The target is the glucosyltransferase WfgD from Hyphomicrobium: MSDNAYTVVIPAYNAARTLDEAIRSVLAQTVAASDILVIDDGSTDDTADIAARYGGTVRVIRQGNAGAAAATTVGFRNVSAPFVAGLDADDIWLPEKAERQLERFARGPHVDGLFCRGRRFKHGDDDRSSGAVSEGLSRSSMMLRTSAVAAIGPVNDPGGARGRGEMIDWLQRGRELGLMFETLPEVLWLRRIIPGSLSYGYNTMADRGYLDVVRASLERRRARST

The starting design is a minibinder of 84 residues: MSKPVKEFNKIYKELIKFLEEKFSDEIPFFKNFKEDFYEFLDDAEDEIEYRGLDGKKEEPLDNFTKEYIDILKELWKMLKDLFK

Modelled complex:
Amino acid sequence: MSDNAYTVVIPAYNAARTLDEAIRSVLAQTVAASDILVIDDGSTDDTADIAARYGGTVRVIRQGNAGAAAATTVGFRNVSAPFVAGLDADDIWLPEKAERQLERFARGPHVDGLFCRGRRFKHGDDDRSSGAVSEGLSRSSMMLRTSAVAAIGPVNDPGGARGRGEMIDWLQRGRELGLMFETLPEVLWLRRIIPGSLSYGYNTMADRGYLDVVRASLERRRARST
Amino acid sequence: MSKPVKEFNKIYKELIKFLEEKFSDEIPFFKNFKEDFYEFLDDAEDEIEYRGLDGKKEEPLDNFTKEYIDILKELWKMLKDLFK
């Protein structure tokens, strides 16, 4: 296994519409992944079958529905490569993502994890070049040294099943350990938007997960002081 | 930029100044919160367009923004309480 070997973790739940393209975007990387680990989180559609048809470097682990945090943790525990990256089952990597992140790691032995910018696009649209760009810390943008992932430990769901806070909490725990994270300025992945999937009245509960992340962080800070 | 978004930005900038003095290790978390707010705002705008509500989008977007303002204020209060 080369010093640049990386595993991609793809947590997936009822992703039959998008998973094929997510996997193909990893297979199309200019630096090949050593394996692609799809964690099927108890899907009721063709998700697991779609992943299993690939064979080769694509492996499928099935579990009962336990949420994206639990599925991500299972993936992280099954990585043997020196690097681990993430990809949501509805997102797409651009061809140079892994190469650019691995190049940065080679120049920076002090860097524990890398992110990058993503561009949004609407599902079904051919135009993927004009959407808004963001620096969000997401599973799809990250690549970390496997030693850093092991040091942080499991991904928790501090805001309940509706929260978006699990990766933010996880990375904050990494920062508390002194781990060094950096965001590359390039757009290296695409964020899929599925029209009709968001109610502008229903996401309030998901956003409240930030309160639980801050509360947990304060509890850890107090514990370190005693 | 709408009035509530301008209010969010003002409060965020004041919070960052507070954090720089006392809780600089929390700045990355609140940067992530701001990025998440803007991603949700873009998503909400697309959903309103999908539902055919373009001519009335200001009220729903203002409501989303006010919810984020409330959460930001609650987070700031939790940090102030730690400082005591």

The site centres on a largely nonpolar patch formed by the target's helical residues I168, Y210, L211, V213, V214 and L218. Basic side chains, including R120, K122, R191, R208 and R221, offer charged contacts, and a loop running through G196 and Y200 extends the surface. The binder meets this site mainly with its second and third helices.

All structures and binding effects described here come from computation rather than measurement. Each mutant is made from, and compared with, the current lead, which at first is the starting design.

## Mutant 1: F29W

The binder's F29, in helix 2, rests against target I168, Y210, V213 and V214. Enlarging it to tryptophan is predicted to weaken binding greatly, and the edit is dropped. The mutant has no reliably modelled bound position, perhaps because the indole is too large for this patch.

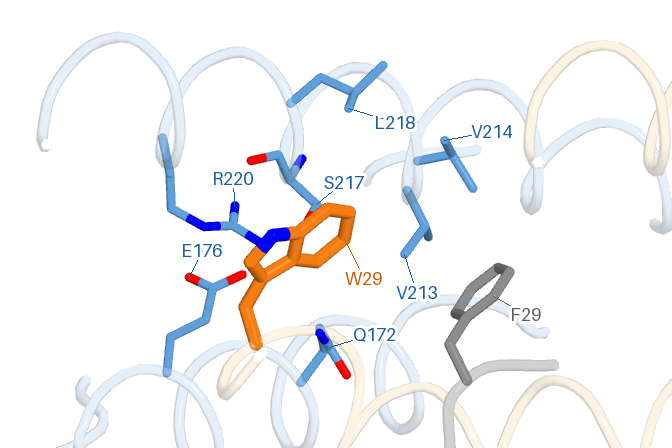
F29W is overlaid on the earlier pose near target Q172, V213, V214 and S217, with the old side chain gray, the new one orange and target residues blue. Only one of the repeated predictions is pictured each time, with dashes for its possible hydrogen bonds; only those that persist from model to model count as bonds in the text.

## Mutant 2: D43T/E47L

In helix 2, D43 forms salt bridges with target R120 and R191, while E47 touches target L198 and hydrogen-bonds to the backbone of G196. The pair of edits is predicted to weaken binding and is not kept. The new pose is uncertain, but threonine cannot supply the charge, nor the leucine side chain the hydrogen bond, so either loss could matter.

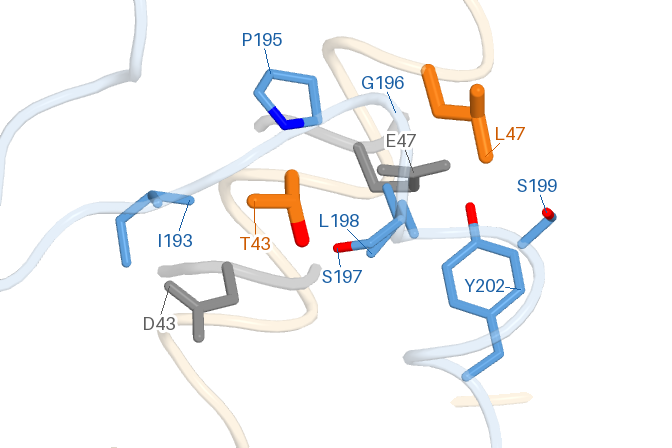
E47L and D43T are shown with target residues including P195, G196 and L198.

## Mutant 3: D36M/M78V

The binder's D36 pairs with target R164 and hydrogen-bonds to Y210; its M78, in helix 3, lies against target L211, V214 and R215. Predicted binding weakens, so the starting design remains the current lead. In a shifted pose, M36 meets target I168 and V214, while V78 only grazes the surface. Lost polar bonds and valine's shorter reach are both plausible causes.

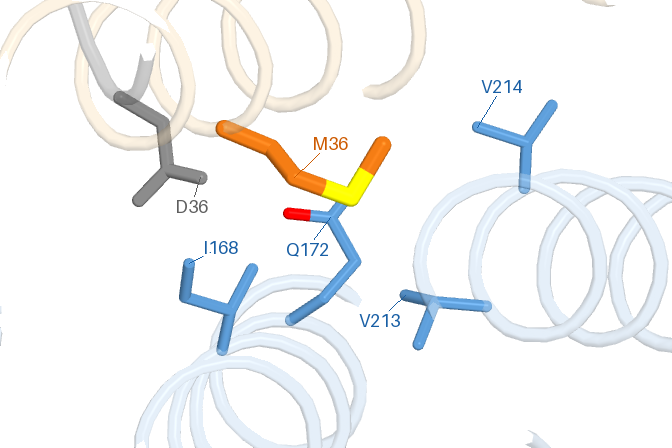
D36M appears near target I168, Q172, V213 and V214, with the old binder overlaid on the new pose.

## Mutant 4: F29I

This edit replaces the ring lying against target I168, Y210, V213 and V214 with a smaller, branched side chain. It is predicted to strengthen binding greatly, and the mutant becomes the current lead. I29 keeps those partners and adds target Q172, while the binder's F30 and M78 gain contacts with target V214 and L218, respectively. The compact isoleucine probably lets both helices settle more snugly.

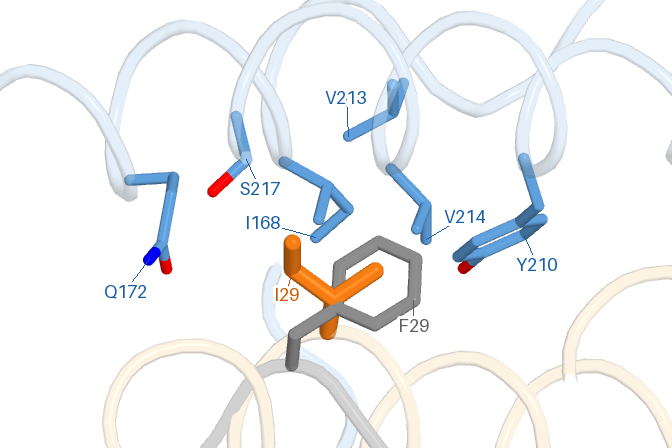
F29I is shown among target I168, Q172, Y210, V213 and V214.

## Mutant 5: F64S/M78V

In helix 3 of the current lead, F64 has no consistent partner, whereas M78 touches target L211, V214, R215 and L218. Shrinking both is predicted to weaken binding sharply, and neither edit is retained. No dependable pose emerges. Valine may give up interface packing, and serine may deprive the binder's own fold of support, but these effects cannot be separated.

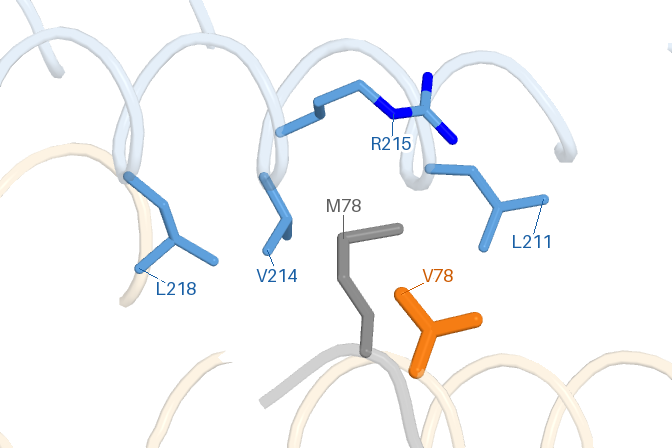
M78V is overlaid on the earlier pose beside target L211, V214, R215 and L218.

## Mutant 6: E39T/M78D

The binder's E39, in helix 2, hydrogen-bonds to target S134 and pairs with R164 and R191, while its M78 covers the surface around target V214. Much weaker binding is predicted, and the current lead stands. The binder shifts, with T39 bonding to the backbone of target L137 and D78 pairing with target R215. That new salt bridge probably cannot repay the lost ones and the cost of placing charge by a nonpolar surface.

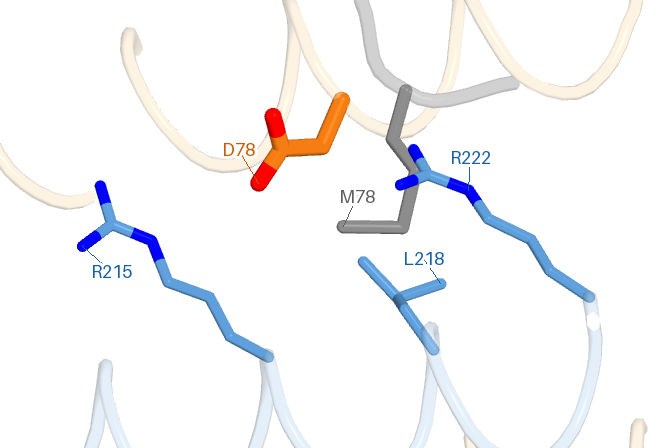
M78D is drawn with target R215, L218 and R222, the old binder being overlaid on the new pose.

## Mutant 7: P28F/E35I

In helix 2, P28 touches target R175, and E35 skims target S134, E135 and G136. Together the edits are predicted to strengthen binding, and both are carried forward. F28 spreads across target L137, I168, L171, Q172 and R175, and I35 leans on target E135, although the binder's E39 loses its bridge to target R164. The ring's broad coverage may explain the gain, though removing an acid beside target E135 could also help.

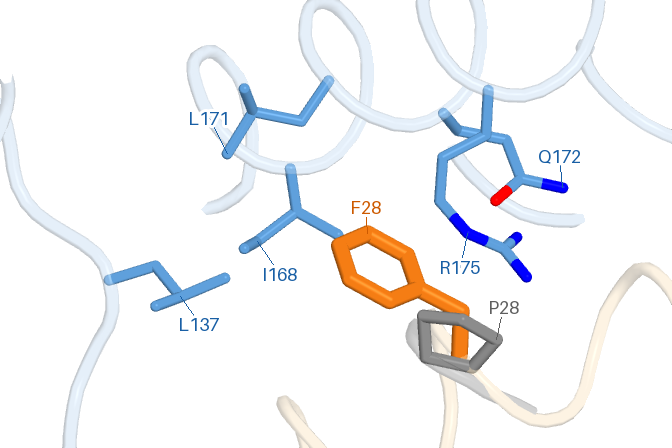
P28F is shown with target L137, I168, L171, Q172 and R175.

## Mutant 8: D25E/I71V

The backbone of D25, in helix 2, hydrogen-bonds to target Q172, and I71, in helix 3, contacts target R208 and L211. Predicted binding is essentially unchanged, so the current lead stays. E25 keeps the backbone bond and adds salt bridges to target R221 and R224, while V71 touches target D207 instead. The bridges may be worth little in water, or the smaller valine may offset them.

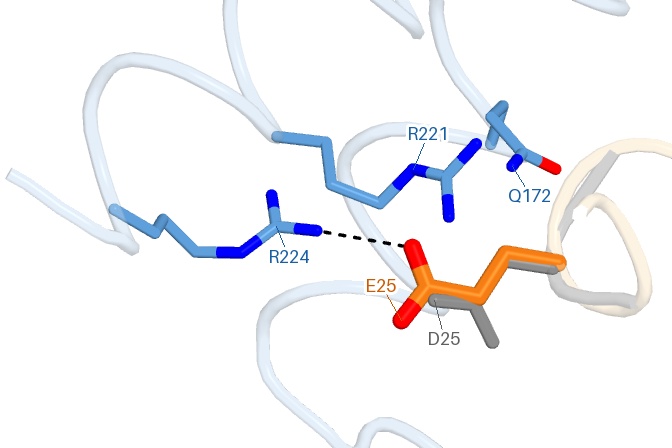
D25E appears with target Q172, R221 and R224.

## Mutant 9: F33W

F33, in helix 2, sits against target Y210. Tryptophan here is predicted to weaken binding severely and is discarded. W33 still touches the same tyrosine, so the contacts do not explain the loss; the larger ring may simply be hard to accommodate.

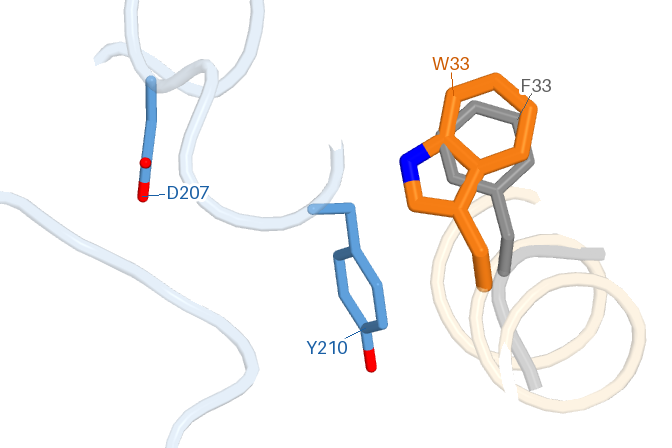
F33W is shown beside target D207 and Y210.

## Mutant 10: F23N/R51K

F23, in a binder loop, contacts target L218 and R221, and R51, in helix 2, contacts target Y202. The edits are predicted to leave binding about the same and are not adopted. Neither new residue holds a lasting contact, which suggests that the old ones contribute little.

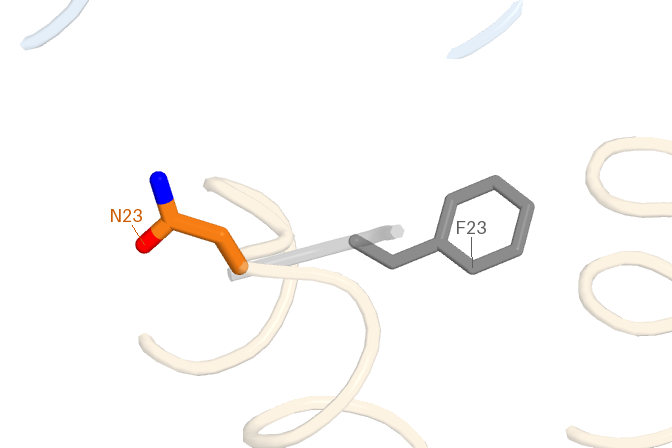
F23N is shown with the old binder overlaid on the new pose and no target residue near enough to draw.

## Mutant 11: E67K

This edit reverses the charge of a helix 3 residue that has no regular partner on the target. Little change in binding is predicted, and the current lead keeps its glutamate. K67 only brushes target G201, so its charge probably has little to act on.

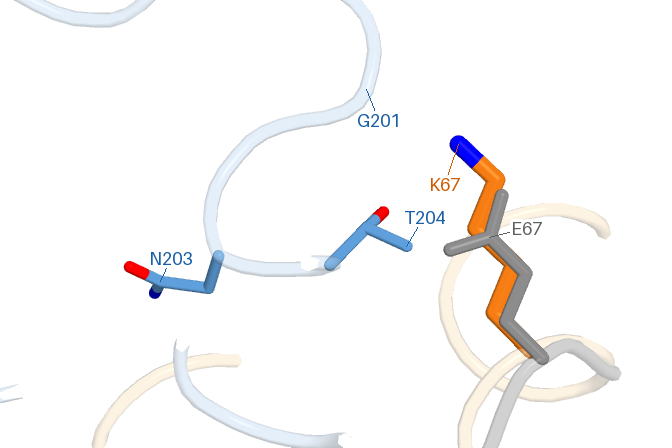
E67K is drawn near target G201, N203 and T204.

## Mutant 12: F30I/P60I

F30, in helix 2, rests on target V214, while P60, in helix 3, just reaches target Y202. The two isoleucines are predicted to strengthen binding, making this mutant the current lead. I30 makes only light contact with target V214, but I60 settles against target Y202. The binder's F40 and E47 also gain target G201, and its L79 moves from target L218 to V214. Closer contact with the target loop is a possible reason, although neither edit is tested alone.

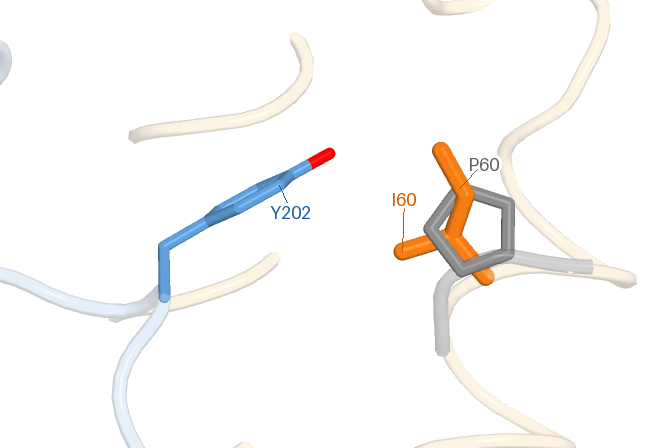
P60I is shown next to target Y202.

## Mutant 13: F28L/F64M

The binder's F28 spans target L137, I168, L171, Q172 and R175, and its F64 now touches target Y202 and T204. Replacing both rings is predicted to weaken binding, so both stay. L28 reaches only target L137 and R175, and M64 turns to target Y200. Reduced coverage at position 28 is a likely cause, consistent with mutant 7, but F64M may share the cost.

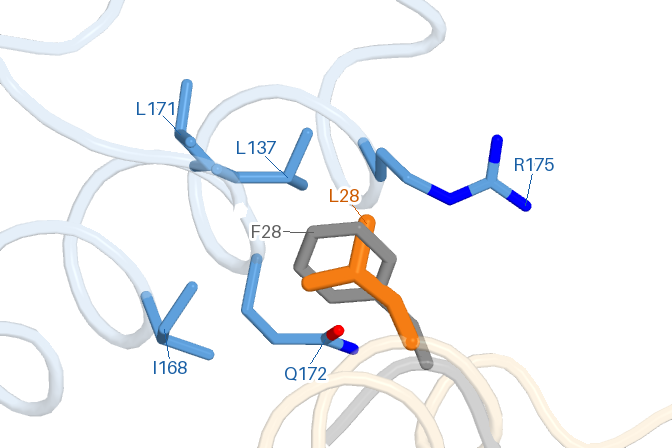
F28L appears among target L137, I168, L171, Q172 and R175.

## Mutant 14: I29Q/E74L

I29 occupies the central nonpolar patch, while E74, in helix 3, pairs with target R208 and touches L211. A large loss of binding strength is predicted, and the mutant is set aside. Q29 hydrogen-bonds to target S217 but loses Y210 and V213; L74 keeps target L211 without the salt bridge. Burying a polar amide and removing a charge pair could each be costly.

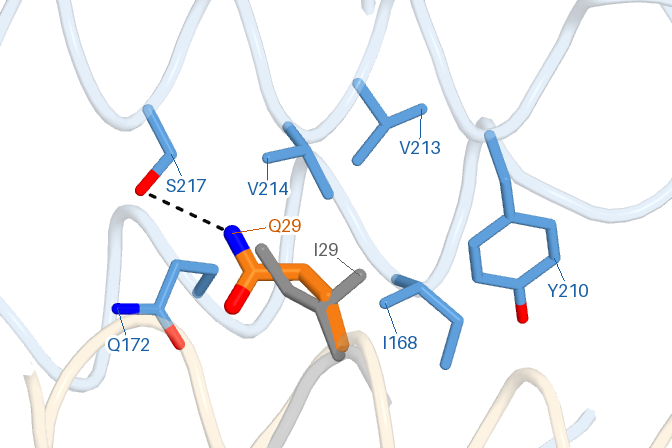
I29Q is shown with target I168, Q172, Y210, V213, V214 and S217.

## Mutant 15: I29L

Here I29, which touches target I168, Q172, Y210, V213 and V214, becomes its isomer. The edit is predicted to weaken binding, so isoleucine remains. L29 loses target I168 and Y210. Because the two side chains match in size and are similarly hydrophobic, the position of the branch probably decides the fit.

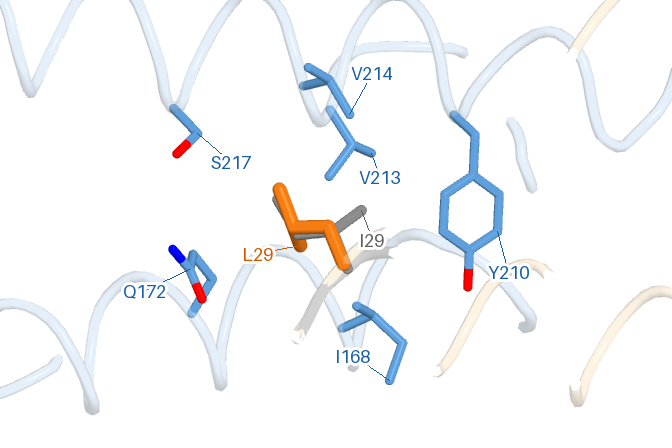
I29L is drawn among target I168, Q172, Y210, V213 and V214.

## Mutant 16: F40A/L82A

F40, in helix 2, lies along target G201 through T204, and L82, in helix 3, touches target L218 and R221. Trimming both to alanine is predicted to strengthen binding, and both edits are kept. A40 retains target N203 and A82 retains target L218, while the binder's L79 and F83 gain target L218 and R221, respectively. Removing bulk may let neighbouring residues seat better, though the share of each edit is unknown.

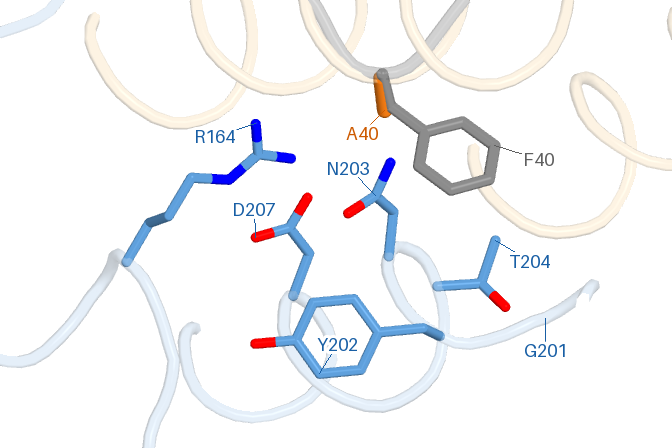
F40A is shown with target R164, G201 through T204, and D207.

## What the target wants from a binder

Mutant 16 is the best design overall, with far stronger predicted binding than the start. It carries P28F/I30 and its other inherited changes, in full P28F/F29I/F30I/E35I/F40A/P60I/L82A: MSKPVKEFNKIYKELIKFLEEKFSDEIFIIKNFKIDFYEALDDAEDEIEYRGLDGKKEEILDNFTKEYIDILKELWKMLKDAFK

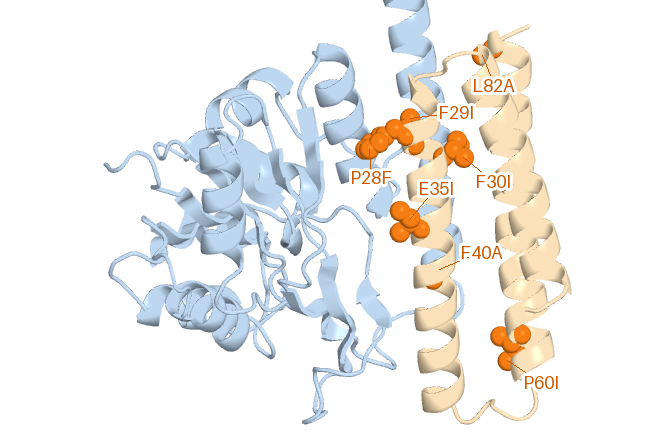
The final complex shows the target in pale blue and the binder in pale orange, with side chains that differ from the start as orange spheres.

The predictions favor a closely fitted nonpolar centre. The clearest preference is for isoleucine at binder position 29, against target I168, Y210, V213 and V214. Phenylalanine is preferred to tryptophan at 33. Paired edits support, less directly, a broad aromatic ring at 28 and a long nonpolar side chain such as methionine at 78, which joins the binder's L75 over target L211 and V214.

Around this centre, the favored designs keep acids facing the target's bases: binder D36 with target R164, E39 with R191, D43 with R120 and R191, and E74 with R208. Every mutant that removes one of these acids has weaker predicted binding, although each also carries a second edit. Isoleucines at binder positions 30 and 60 are favored as a pair, as are alanines at 40 and 82.

The predictions argue against tryptophan at 29 or 33, leucine at 29 and, with less certainty, a polar residue at 29 or a short or charged one at 78. Extra salt bridges from position 25 bring no evident gain, and at the centre the shape of a side chain appears to matter more than added bulk.